Interviewer: The most distinctive residue on this patch is a phenylalanine on a loop, with a proline beside it and a run of acidic residues nearby. The target is a YpoC-like domain-containing protein from Anoxybacillus, and the binder is a nanobody. I'll give both sequences so we can use numbers, counted straight along each chain rather than in an antibody scheme.
Target: MIVPKTFQHPLFFSADFIDTHTFQPFPMMMKHVPFYYDITQKEEPWQQKECALPAIFQLWEEEKRELAPLFAARQANKAKEGIVRGISYFLCALHWLNERAVSNVYEWEKEVQSLPLRPLNVVDRLSFIFVRPTLHHSFVQLDELFTELMKLFYKQMAQQKRD
Starting design: DVQLQESGGGLVQAGGSLRLSCAASGSISSFLQAGWWRQAPGKEREFVARIWKSGSTYLADSVKGRFTISIDSAENTLALQMNRLKPEDTAVYYCFAQNSSAYWGQGTQVTVSS

Designer: That phenylalanine is the target's F26, next to P25. The acidic residues are E43, E44 and E50, with K42 and Q48 close by and C51 on a helix. Everything we discuss, from the structures to the effects on binding, is computed; nothing has been measured. In the starting model, the binder's W52 packs against F26 and C51, while its R50 forms a salt bridge with E43. CDR3 covers P25.

Interviewer: Trial 1 is Y58->N, in CDR2. Y58 hydrogen-bonds to the target's E44 and packs against Q48. Does the substitution make this a weaker binder?

Designer: Yes, a much weaker one by prediction, so the starting design remains the best design so far. With N58 the model no longer settles on a reliable placement, so there are no new contacts to read. A likely reason is the loss of the aromatic ring, since asparagine is smaller and offers far less surface for packing.

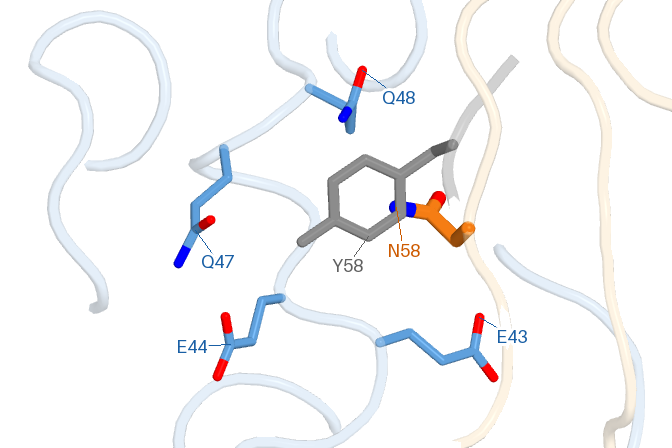
Close-up of Y58->N, with the old side chain in gray, the new one in orange and the target's E43, E44, Q47 and Q48 in blue. These views use one predicted model apiece and draw its polar contacts as dashes; only those that persist from model to model count as bonds in the text.

Interviewer: Trial 2 is Y58->F, at the same position, again starting from the tyrosine that bonds to E44 and packs on Q48. How does it change affinity for the target?

Designer: It probably raises it; the prediction is plainly better, and F58 is carried forward. The hydrogen bond to E44 is gone, but the ring now packs against E44, Q47 and Q48. Elsewhere, the binder's A102 loses its contact with P25. My inference is that the ring matters more here than the tyrosine's hydroxyl.

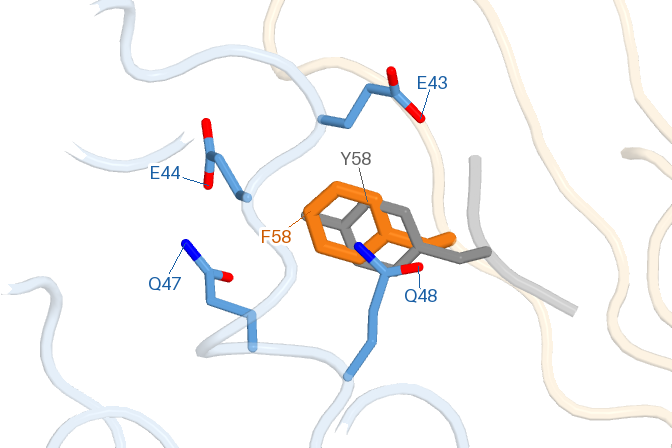
Close-up of Y58->F beside the target's E43, E44, Q47 and Q48.

Interviewer: Trial 3 is R50->Y, also in CDR2. R50 makes a salt bridge with the target's E43 and a hydrogen bond to Q48. Does the substitution help or hurt?

Designer: It hurts, and the predicted loss is large. The best design so far keeps R50. The model finds no dependable placement for the Y50 variant. Tyrosine carries no positive charge to pair with E43, which probably accounts for at least part of the loss.

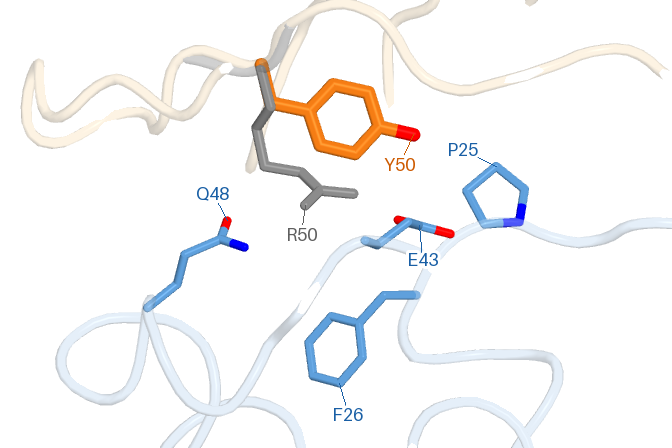
Close-up of R50->Y, with the variant laid onto the earlier design's pose, near the target's P25, F26, E43 and Q48.

Interviewer: Trial 4 is R50->S. The arginine being replaced has the same two partners, E43 and Q48. Is the result a weaker binder?

Designer: Yes, far weaker in the prediction, and R50 stays. Again the model can't place the variant with any confidence. Serine is small and uncharged, so it likely can't replace the salt bridge or reach as far as arginine does.

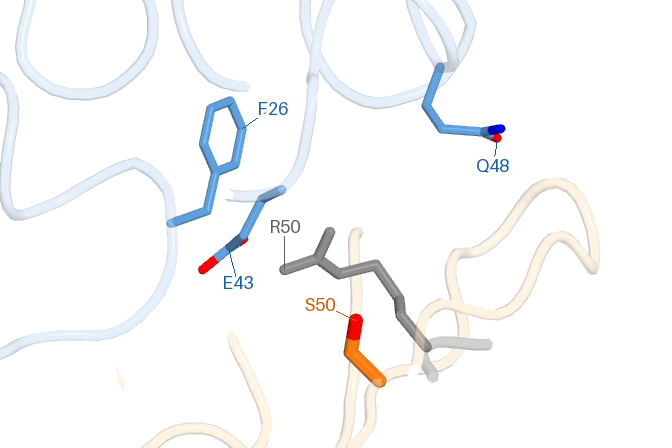
Close-up of R50->S near the target's F26, E43 and Q48.

Interviewer: Trial 5 moves to CDR3 with F96->L. F96 packs against the target's P25. What happens to affinity?

Designer: It probably goes up. The predicted gain is clear, and L96 joins F58 in the best design so far. L96 still packs on P25, and A102 regains its own contact with that proline. Perhaps the smaller leucine leaves room for both, while staying greasy enough to suit P25.

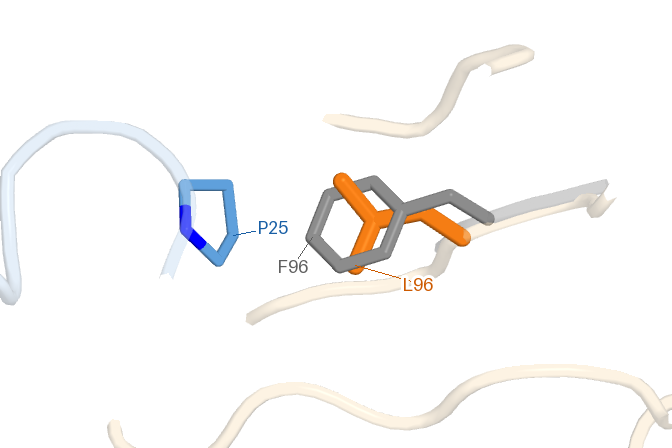
Close-up of F96->L against the target's P25.

Interviewer: Trial 6 is S54->N, in CDR2. S54 only grazes the target's C51. Does this one help or hurt?

Designer: It helps, according to the prediction, and N54 is carried forward. The new contacts are still light, touching E50 as well as C51. Asparagine is a little larger and still polar, which may suit the edge of the site, but contacts this slight don't really explain the gain.

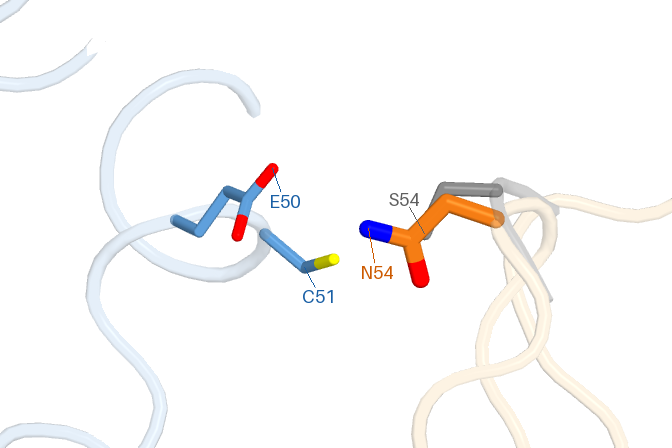
Close-up of S54->N near the target's E50 and C51.

Interviewer: Trial 7 is R50->K. The arginine still has its salt bridge to E43 and its hydrogen bond to Q48. Lysine is positively charged too, so is this a weaker binder or an equivalent one?

Designer: Weaker, and by a large predicted margin, so R50 stays. K50 does keep the salt bridge with E43, but the hydrogen bond to Q48 disappears. Positive charge alone therefore seems insufficient here; arginine's ability to serve both partners is the likelier advantage.

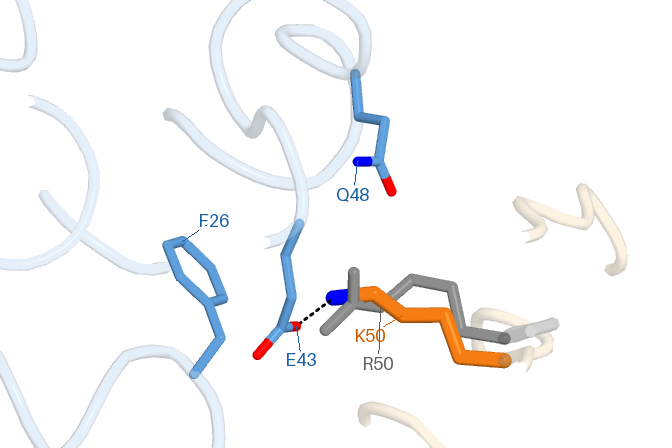
Close-up of R50->K near the target's F26, E43 and Q48.

Interviewer: Trial 8 is Q98->N, in CDR3. Q98 packs on the target's P25, and its side chain hydrogen-bonds to the backbone of F26. How does the substitution affect affinity?

Designer: It probably raises it, with a plain predicted improvement, and N98 enters the best design so far. N98 keeps both of those interactions and also packs on M28. In CDR1, the binder's L32 now packs on A55. Asparagine has the same amide group on a shorter side chain, which may fit this spot better.

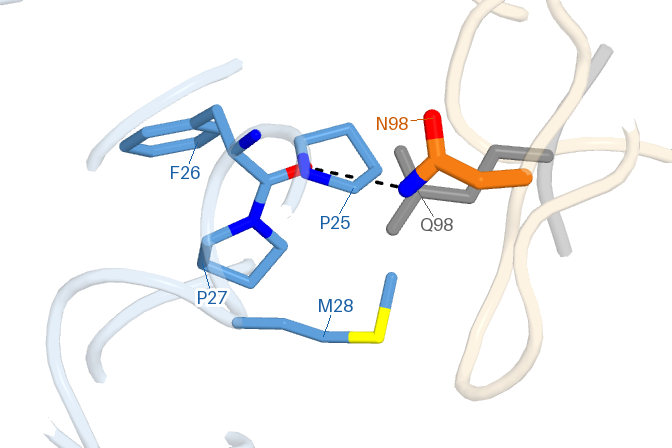
Close-up of Q98->N near the target's P25, F26, P27 and M28.

Interviewer: Trial 9 is A102->P, near the end of CDR3. A102 packs on the target's P25. Help or hurt?

Designer: Neither; the two are predicted to be about equal, so A102 stays. P102 packs on P25 just as the alanine did. Both side chains are small and nonpolar, which fits the lack of change.

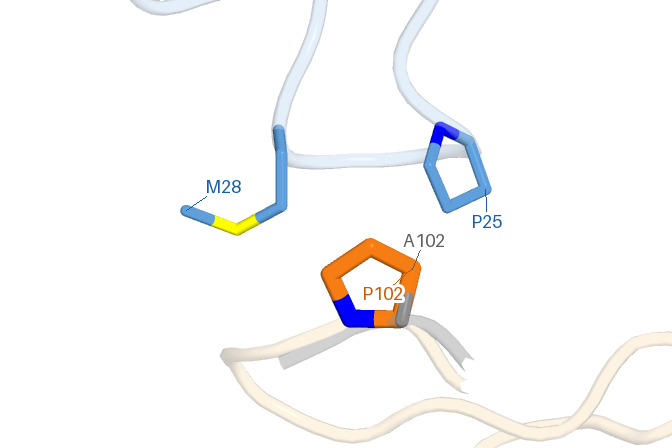
Close-up of A102->P near the target's P25 and M28.

Interviewer: Trial 10 is W52->N, in CDR2. In the current best design W52 packs on the target's F26, Q48 and C51, and also hydrogen-bonds to Q48. Does losing the tryptophan weaken the binder?

Designer: Yes, severely, if the prediction holds, and W52 stays. The model gives no trustworthy placement for the N52 variant. Asparagine lacks the large aromatic surface that covers F26 and C51, and that is the likely cost.

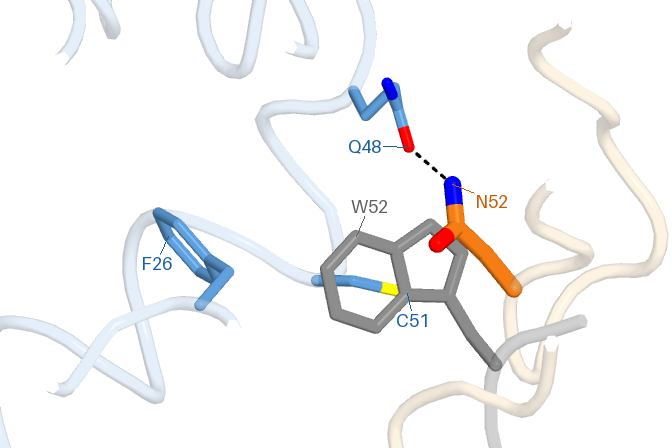
Close-up of W52->N near the target's F26, Q48 and C51.

Interviewer: Trial 11 is S56->R, in CDR2. S56 makes only slight contact with the target's C51. What does an arginine there do to affinity?

Designer: It probably leaves it unchanged, so S56 stays. Yet the modelled contacts look richer: R56 packs on E50 and C51 and forms a salt bridge with E50, while the binder's N54 gains a hydrogen bond to E50. The contacts don't explain why none of this yields a predicted gain.

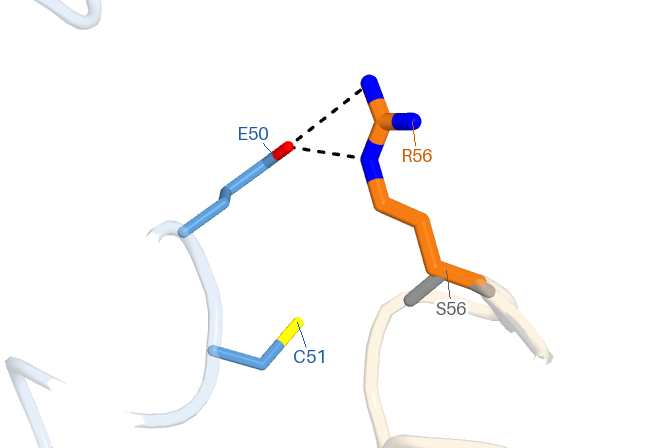
Close-up of S56->R near the target's E50 and C51.

Interviewer: Trial 12 is N54->D. N54, carried forward earlier, lightly touches the target's E50 and C51. Does the aspartate help or hurt?

Designer: Neither, by prediction, and N54 stays. D54 still brushes C51 but no longer touches E50. Like charges repel, so losing that contact makes sense, but it was slight to begin with and its loss seems to cost little.

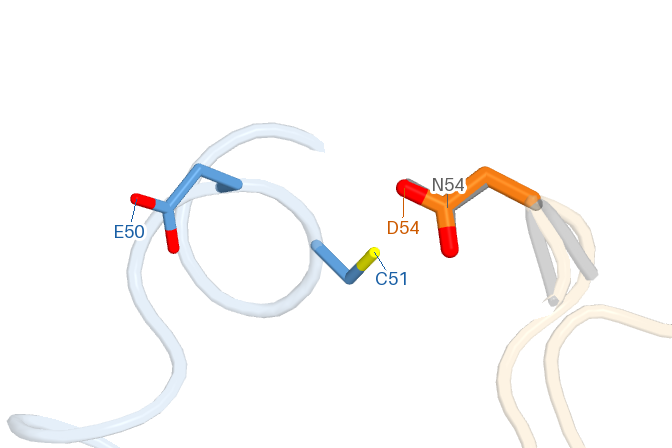
Close-up of N54->D near the target's E50 and C51.

Interviewer: Trial 13 is S100->A, in CDR3, where S100 makes a faint contact with the target's M28. Is this a weaker binder?

Designer: Not weaker, just equivalent as far as the prediction goes; S100 stays. A100 makes the same faint contact with M28. The serine's hydroxyl probably contributes little at this position.

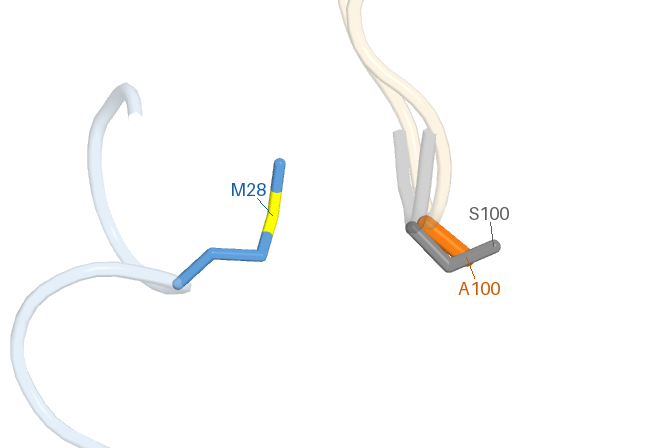
Close-up of S100->A near the target's M28.

Interviewer: Trial 14 is R50->N. Once more, R50 holds E43 by a salt bridge and Q48 by a hydrogen bond. How does affinity change?

Designer: It probably drops a long way, and R50 stays. N50 hydrogen-bonds to E43, but the whole binder shifts in the model. Q33 turns from the backbone of F26 to E43, L32 leaves A55 for F26 and C51, and the binder's E44 loses its salt bridge with the target's K42. Asparagine is shorter and uncharged, so it likely can't anchor the original arrangement.

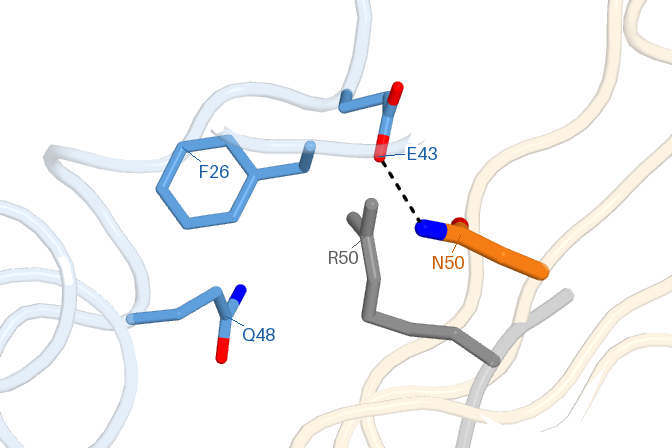
Close-up of R50->N near the target's F26, E43 and Q48.

Interviewer: Trial 15 is S101->D, in CDR3. S101 barely reaches the target's M28. Does it help or hurt?

Designer: Neither; predicted binding is about the same, and S101 stays. D101 has no lasting contact with the target. The serine had little contact to lose, which probably explains the flat result.

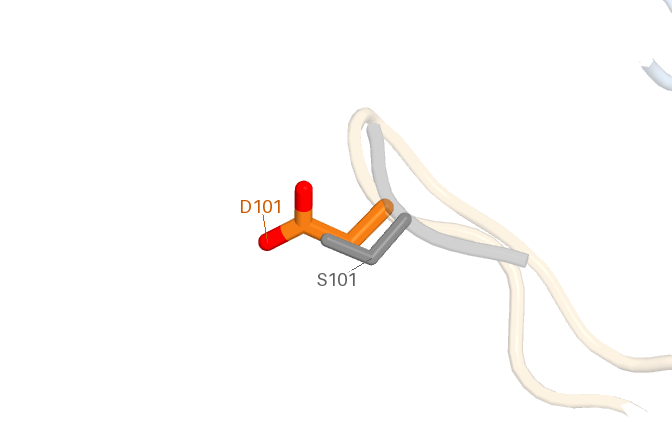
Close-up of S101->D, where no target residue is close enough to be drawn.

Interviewer: So which design comes out on top?

Designer: The one carrying Y58->F, F96->L, S54->N and Q98->N, which is predicted to bind far better than the starting design.
Overall best design: DVQLQESGGGLVQAGGSLRLSCAASGSISSFLQAGWWRQAPGKEREFVARIWKNGSTFLADSVKGRFTISIDSAENTLALQMNRLKPEDTAVYYCLANNSSAYWGQGTQVTVSS

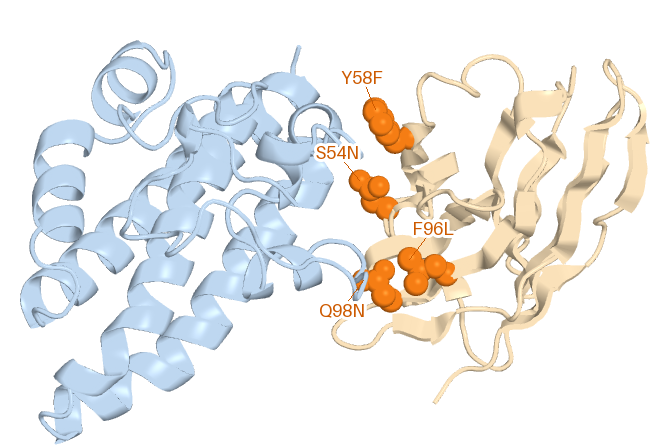
The whole final complex, with the target pale blue, the binder pale orange, and the side chains that differ from the start shown as orange spheres.

Interviewer: What does this target want from a binder?

Designer: The predictions favor an arginine at position 50, facing E43 and Q48. Tyrosine, serine, asparagine and even lysine all fare far worse there, so both the charge and the second partner seem to matter. They also favor a large aromatic at 52 over F26 and C51, though asparagine is the only alternative tried. At 58 they favor a ring without the hydroxyl, beside E44, Q47 and Q48.

In CDR3, leucine at 96 is preferred to phenylalanine against P25, and asparagine at 98 to glutamine, keeping the bond to F26's backbone. At 54, asparagine beats serine but aspartate does equally well, so the reason there remains open.

What to avoid is trading away R50, or putting a small polar residue at 52 or 58. Positions 56, 100, 101 and 102 tolerate the single change tried at each, and the arginine at 56 is a reminder that an added salt bridge need not improve predicted binding. One question is untested: the binder's D61 sits near the target's E44, and two like charges so close may be unfavorable.